Designing a minibinder against a Paenibacillaceae N-acetyltransferase

A tyrosine stands on a helix of this Paenibacillaceae N-acetyltransferase, with a serine beside it and two arginines farther along. An 81-residue helical minibinder meets this site mainly through its first helix. All structures and binding effects here are computed, not measured.

Target: MNGNGNEDEVRSGSGSADDIVAEKQGNGYVLKGPEGQAGEITYRPADAATWILDHTYVDPRYRGGNLAKRLLNLVVGEARAKGIKIIPACSYALAQFRRNAEYADVWKQ

Starting binder: QRVSVQDLIDLINELLHDYLDGEKSAREFERFYERNASGSEESKRRAVRDFLEILRERARSGRYSDAALEEIEKILRLADQ

Folding the sequences together gives this model.
Amino acid sequence: MNGNGNEDEVRSGSGSADDIVAEKQGNGYVLKGPEGQAGEITYRPADAATWILDHTYVDPRYRGGNLAKRLLNLVVGEARAKGIKIIPACSYALAQFRRNAEYADVWKQ
Amino acid sequence: QRVSVQDLIDLINELLHDYLDGEKSAREFERFYERNASGSEESKRRAVRDFLEILRERARSGRYSDAALEEIEKILRLADQ
Repeated sequence: MNGNGNEDEVRSGSGSADDIVAEKQGNGYVLKGPEGQAGEITYRPADAATWILDHTYVDPRYRGGNLAKRLLNLVVGEARAKGIKIIPACSYALAQFRRNAEYADVWKQ
Repeated sequence: QRVSVQDLIDLINELLHDYLDGEKSAREFERFYERNASGSEESKRRAVRDFLEILRERARSGRYSDAALEEIEKILRLADQ
């Protein structure tokens, strides 16, 4: 008896963004794909109103798929909901904050 | 009008995370830039361009995907303006 049919459906979706699910994990997020973890992002508190975003990674099998931006947007969305500002301490986040005015509201300069 | 050195650095770091080894490649770029860029804007621009040429040669040798090669060449065209 197949109690979790959703797991079989996930395996049939090989490599697309629709097969990748986000999970909150500690101070950060992971993306999980059919063959394991697709990426991760982490932050650490600097103080009660500020996070330091210090790590962003995308697995080679999923590169070119905008997953780094998807991870960044998860952290930004959480920060907005909590009234938190972000110090972009990894080079990806810093580049994104510089190039995209949409992040200006959360950028701790 | 020329894309600034800072714009090129930001584009490179996005390329490294979207198409290459992310943090590992970014540390390599940072070390290369620190060793090769002096205080002049011309030296900084040359360092950025030289790193992109290294990436292009790696991509042409088959080390990176065709999509990565296309992105590297796009940024090189901006650096060459």

Every swap is made in the binder. Each round builds on the running best, initially the starting design, and is compared with it.

Could L to I at position 20 give the binder a tighter hold on the target? No, the predicted hold is far looser. This loop leucine hydrogen-bonds through its backbone to target R63, and the variant cannot be placed reliably. Isoleucine branches closer to the backbone, which may strain the loop.

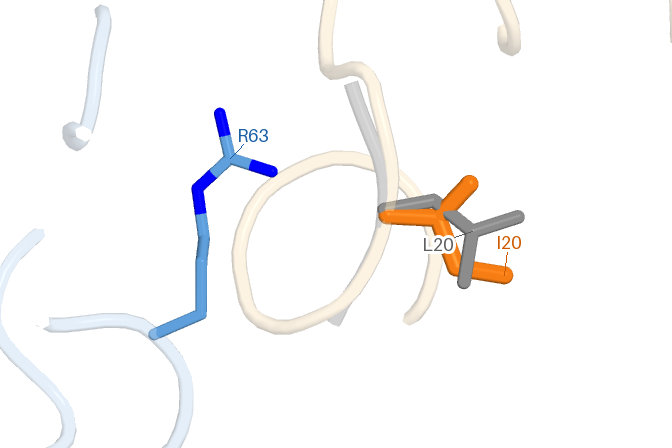
L to I at position 20 near target R63, with the old side chain gray, the new one orange and the target blue. These views use one predicted model apiece and draw its polar contacts as dashes; the text follows the consensus of the predictions, so the two can differ.

Does D to I at position 10 compromise recognition of the target? Yes, predicted recognition suffers greatly. The first-helix aspartate rests against target A95, R98 and R99 and forms a salt bridge with R98. Isoleucine cannot pair with that charge, which may explain why no trustworthy complex emerges.

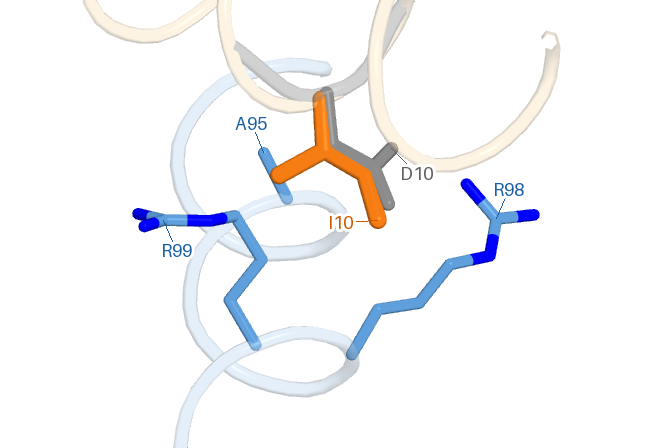
D to I at position 10, overlaid on the earlier pose, with target A95, R98 and R99.

Do E to D at position 14, Y to Q at 19, L to F at 20 and E to R at 23 strengthen binding? No, predicted binding gets much weaker, and placement is uncertain. The original residues reach target Y92, A95, Q96 and R99 (from 14), G64 (19), R63 (20), and H55 and T56 (23). No single swap can be blamed.

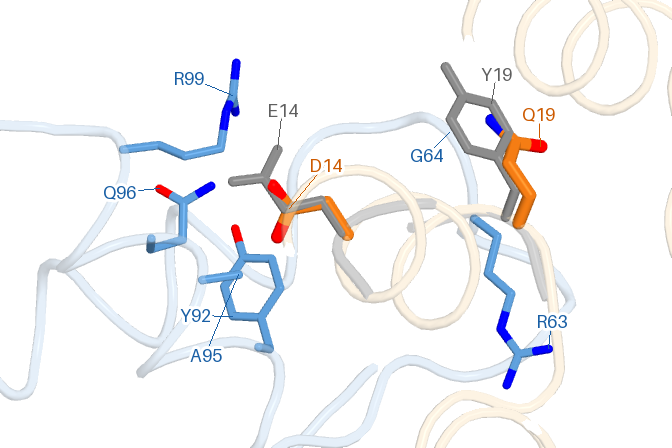
E to D at 14 and Y to Q at 19, overlaid on the earlier pose, with target G64, Y92, Q96 and R99.

How does predicted affinity change with I to L at position 75? It rises, and this becomes the running best. Neither residue, in the fourth helix, keeps contact with the target, so contacts do not explain the gain. Leucine's greater liking for helices might help.

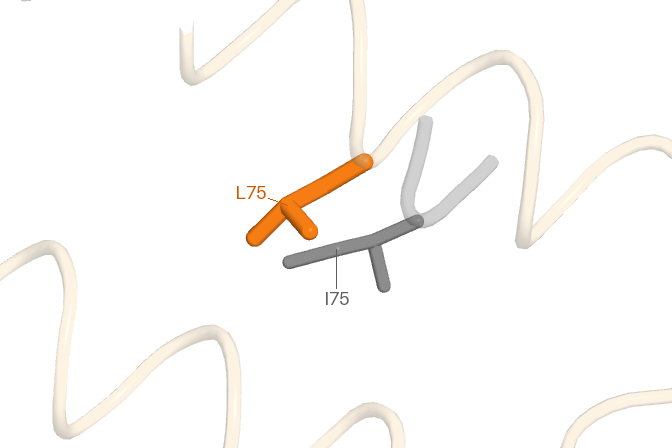
I to L at position 75, with no target residue close enough to show.

Does H to F at position 17 represent an improvement in binding? Yes, a large predicted improvement, and it is carried forward. The first-helix histidine hydrogen-bonds to target S91 and leans on Y92. Phenylalanine gives up that bond but nestles among T56, C90 and Y92, suggesting this spot suits a nonpolar ring. Binder D18 also gains hydrogen bonds to the target backbone at N66 and L67.

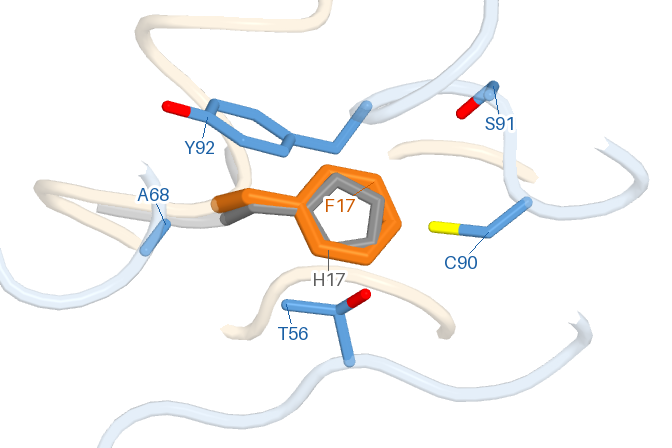
H to F at position 17, with target T56, C90, S91 and Y92.

Could N to D at position 13, K to Q at 44, I to R at 54 and S to A at 61 tighten the hold? No, the modelled hold is much looser, with no dependable arrangement. Only N13 contacts the target, hydrogen-bonding to S91. The others lie in the third helix, where arginine replacing a hydrophobic residue could disturb the fold, but the cause is unresolved.

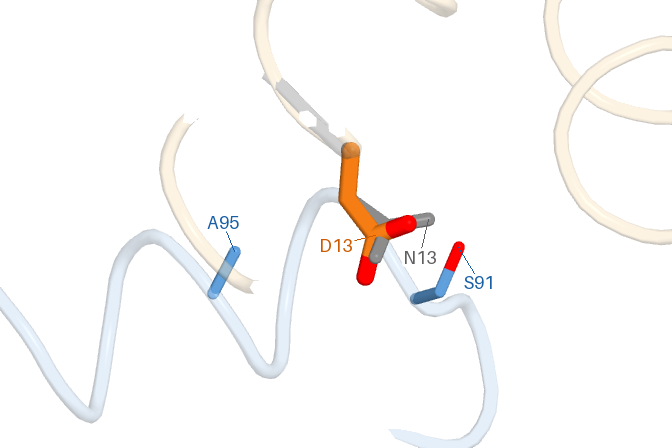
N to D at position 13, overlaid on the earlier pose, with target S91 and A95.

Does N to H at position 13 compromise recognition? No, predicted recognition is essentially unaffected. Histidine still lies against target S91, though without asparagine's hydrogen bond, so that bond seems dispensable. The running best keeps asparagine.

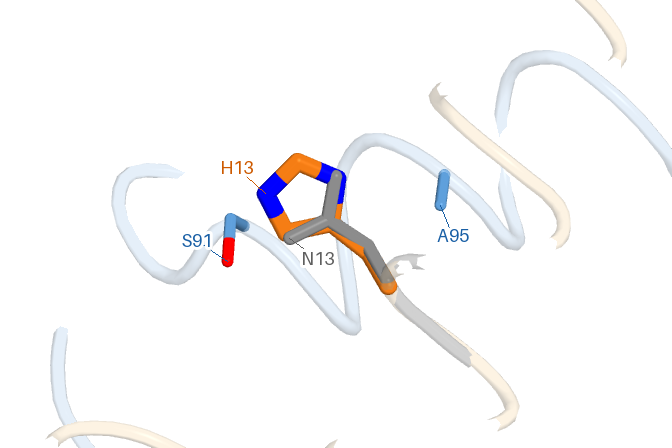
N to H at position 13, with target S91 and A95.

Do L to E at position 11, N to E at 13, L to N at 20 and D to A at 21 strengthen binding? No, computed binding is far weaker, and the model cannot settle on a complex. Previously, L11 lies against target R99, N13 bonds to S91, and L20 and D21 engage R63. Alanine cannot keep D21's salt bridge, one of several possible costs.

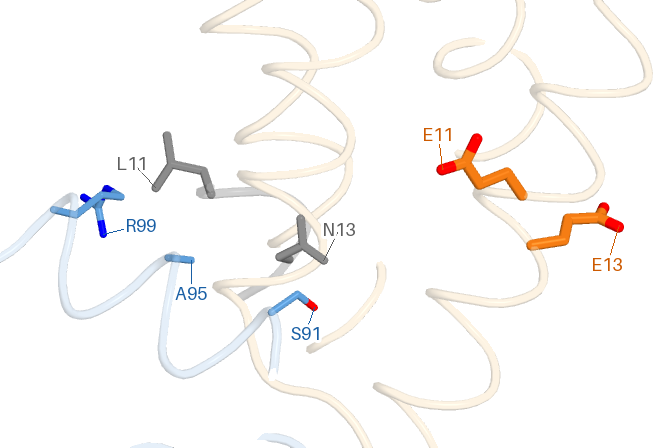
N to E at 13 and L to E at 11, overlaid on the earlier pose, with target S91, A95 and R99.

What happens to predicted affinity with F to W at position 17? It falls sharply, leaving no credible placement. Tryptophan's double ring is probably too bulky for the space phenylalanine fills among target T56, C90 and Y92.

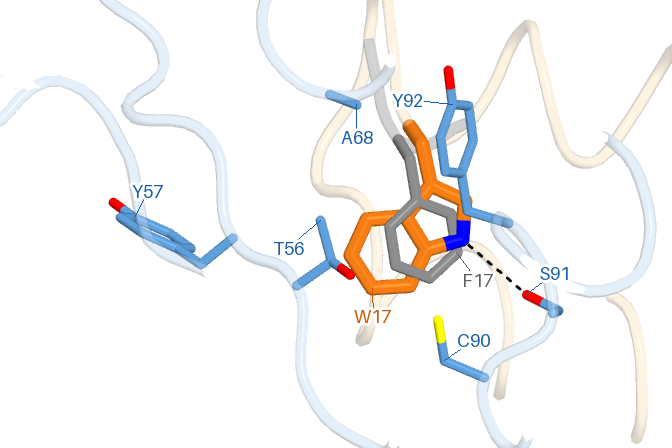
F to W at position 17, with target T56, C90 and Y92.

Is the variant with I to K at position 9, N to H at 13, E to D at 41 and D to A at 50 an improvement? Yes, predicted binding improves, and all four swaps join the running best. H13 now both touches and hydrogen-bonds to target S91, as asparagine does, while binder D18 loses its bond to target L67. The other swapped positions have no lasting target contact. Histidine alone made little difference, so the gain belongs to the set and contacts leave it unexplained.

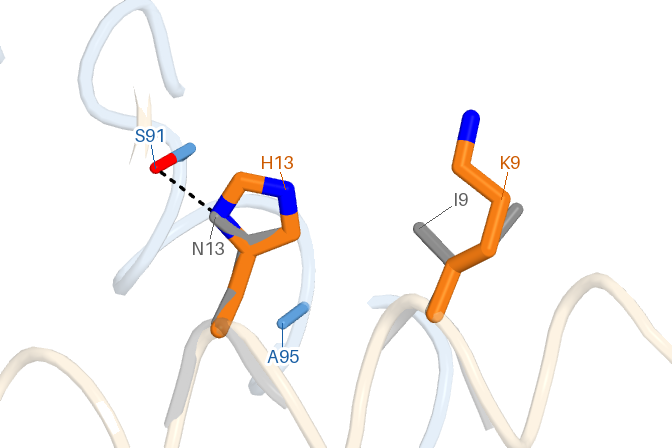
N to H at 13 and I to K at 9, with target S91 and A95.

Could E to Q at position 14 give a tighter hold? No, the predicted hold is looser. Glutamine keeps the first-helix glutamate's contact with target Y92 and hydrogen bond to Q96, but loses the salt bridge to R99. Binder D7 pairs with R99 instead, apparently without making up the loss.

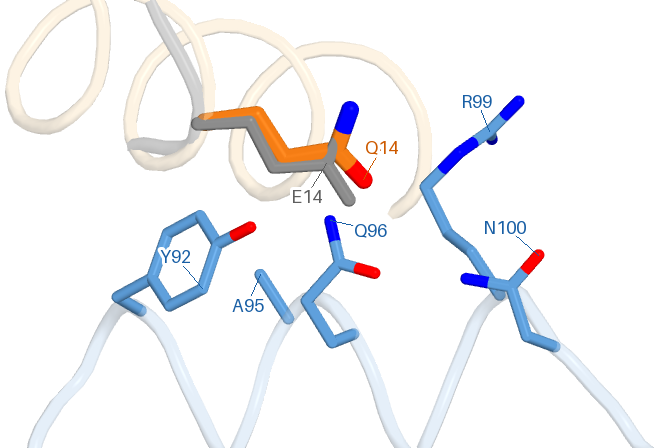
E to Q at position 14, with target Y92, Q96 and R99.

Does F to I at position 17 compromise recognition? Yes, severely, in the prediction. Isoleucine touches target Y92 but loses T56 and C90, suggesting that hydrophobicity without the ring's shape and reach is not enough.

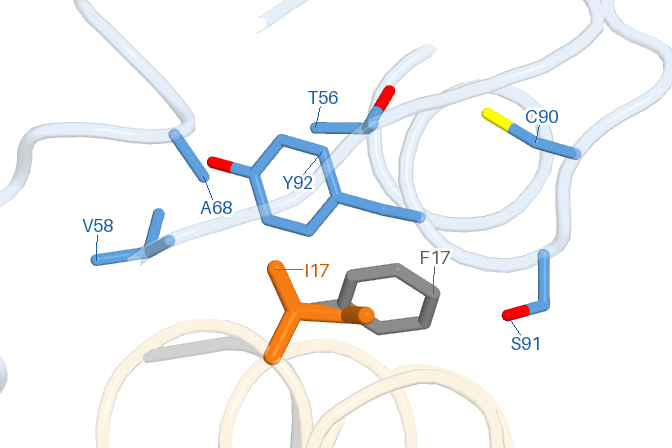
F to I at position 17, with target T56, C90 and Y92.

Does E to D at position 14 strengthen binding? No, predicted binding gets far weaker. Aspartate keeps the hydrogen bond to target Q96 but loses Y92 and R99. The charge is unchanged, so the shorter side chain probably cannot deliver it far enough.

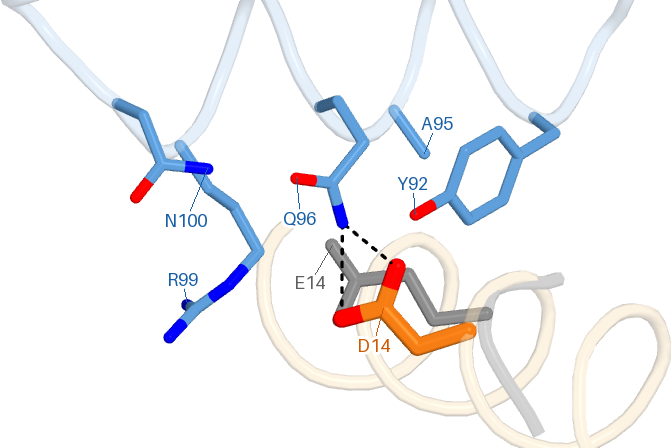
E to D at position 14, with target Y92, Q96 and R99.

How does predicted affinity respond to Q to F at position 6, D to K at 7, F to Y at 17 and D to E at 18? It holds steady, and the running best stands. Position 6 loses target R98, while 7 still only grazes R99. Tyrosine keeps T56 and Y92, losing C90 but hydrogen-bonding to S91. Where D18 only brushes the target, E18 hydrogen-bonds to Y92 and the backbone of G64, L67, A68 and K69. Gains and losses may cancel.

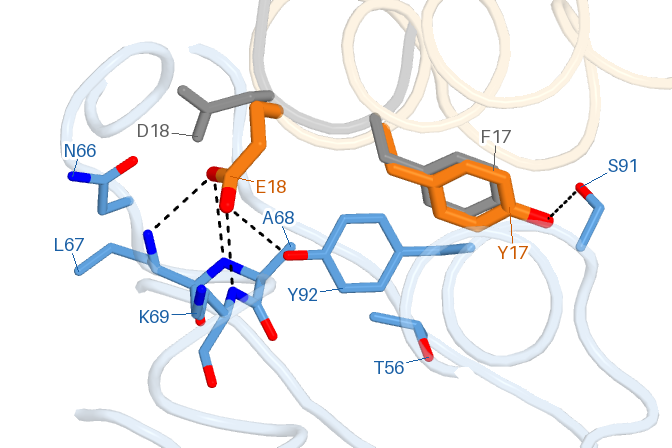
D to E at 18 and F to Y at 17, with target T56, L67, A68, K69, S91 and Y92.

Do Q to D at position 6, F to H at 17, D to E at 18 and Y to L at 19 improve binding? No, the prediction is a large regression. E18 again bonds to target Y92 and the backbone from L67 to K69. However, position 6 loses R98, histidine keeps only Y92, and leucine merely skims G64, where tyrosine rested. Returning to histidine plausibly contributes, given the earlier single swap at 17.

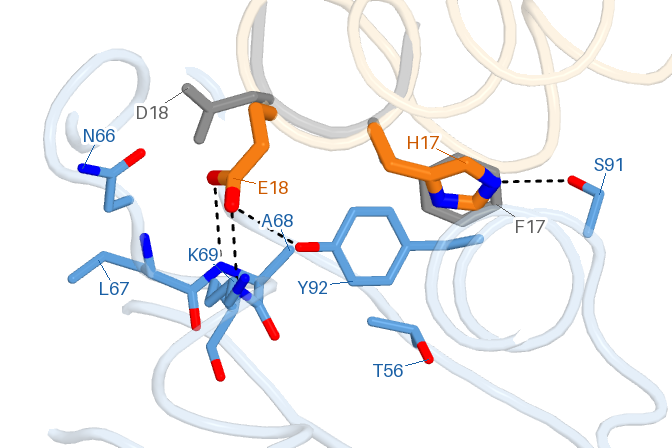
D to E at 18 and F to H at 17, with target T56, L67, A68, K69 and Y92.

Could F to M at position 17 tighten the hold? No, the computed hold is far looser. Methionine reaches target T56, A68 and Y92 but misses C90, and binder E14 loses touch with Y92. A flexible chain seems a poor substitute for a flat, rigid ring.

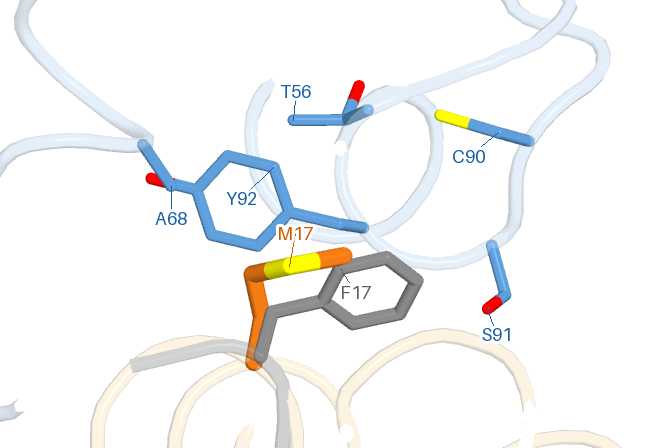
F to M at position 17, with target T56, A68, C90 and Y92.

Do D to N at position 7, D to E at 10, E to Q at 14 and D to N at 18 compromise recognition? Yes, predicted recognition deteriorates greatly, and the binder's position is uncertain. The swaps remove three negative charges, including E14's, which pairs with target R99, and lengthen the partner of R98. Glutamine at 14 is unfavorable alone, but the others may add to the loss.

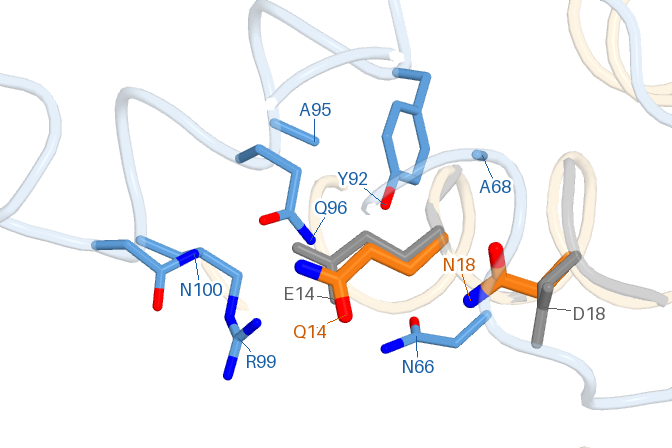
D to N at 18 and E to Q at 14, overlaid on the earlier pose, with target N66, A68, Y92, Q96 and R99.

Do Q to M at position 6, D to E at 10, E to N at 14 and E to D at 23 strengthen binding? No, predicted binding is much weaker, without a reliable complex. Q6 and D10 normally meet target R98, E14 pairs with R99, and second-helix E23 bonds to H55 and the T56 backbone. Asparagine lacks both glutamate's charge and its length, a likely but unisolated cost.

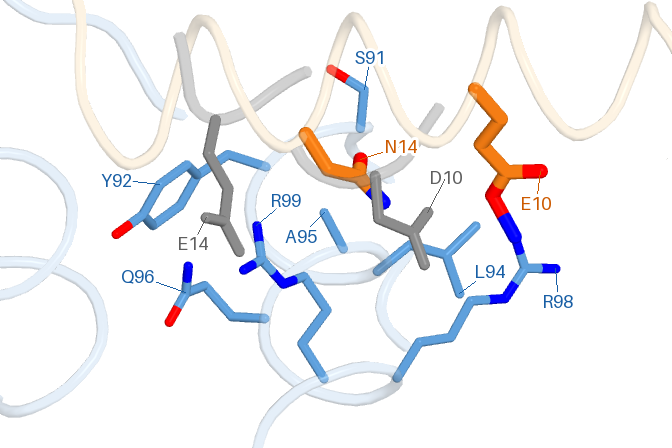
E to N at 14 and D to E at 10, with target Y92, Q96, R98 and R99.

What does Y to F at position 33 do to predicted affinity? It stays about level, so tyrosine remains. Neither ring, in the second helix, has steady target contact. Binder D18 regains its bond to the target's L67 backbone, without evident benefit.

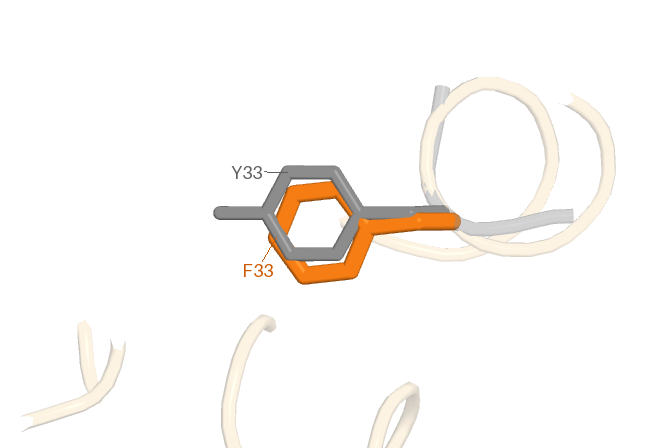
Y to F at position 33, with no target residue near enough to show.

The overall best combines leucine at 75 and phenylalanine at 17 with the jointly introduced K9, H13, D41 and A50. It is predicted to bind far better than the start, through a confidently modelled interface.

Final binder: QRVSVQDLKDLIHELLFDYLDGEKSAREFERFYERNASGSDESKRRAVRAFLEILRERARSGRYSDAALEEIEKLLRLADQ

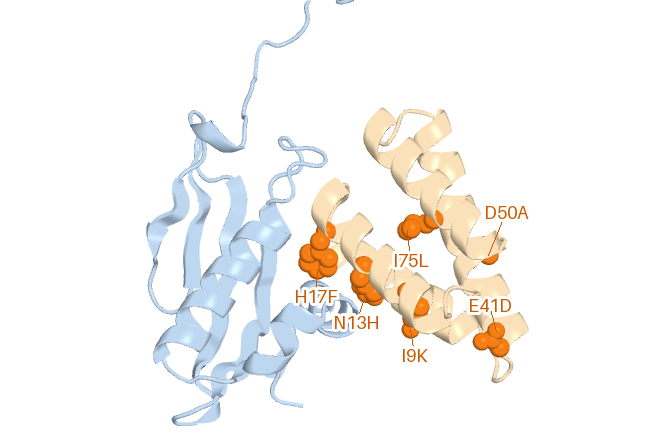
The final complex, with the target pale blue, the binder pale orange and changed side chains as orange spheres.

For this target, the predictions favor a first helix carrying phenylalanine at binder position 17, against target T56, C90 and Y92. Histidine, isoleucine, methionine and tryptophan all fare much worse, while tyrosine holds level in its one combination. Position 14 appears to need both the length and charge of glutamate to reach target Y92, Q96 and R99. Aspartate at 10 supplies a salt bridge to target R98, and either asparagine or histidine at 13 suits target S91.

Binder Q6, L11, Y19, E23 and S65 complete the interface, meeting target R98, R99, G64, H55 and R63 respectively, though none is tested alone. The predictions argue against isoleucine at 10 or 20, shortening or neutralizing 14, and trading the six-membered ring at 17 for a bulkier or nonaromatic side chain.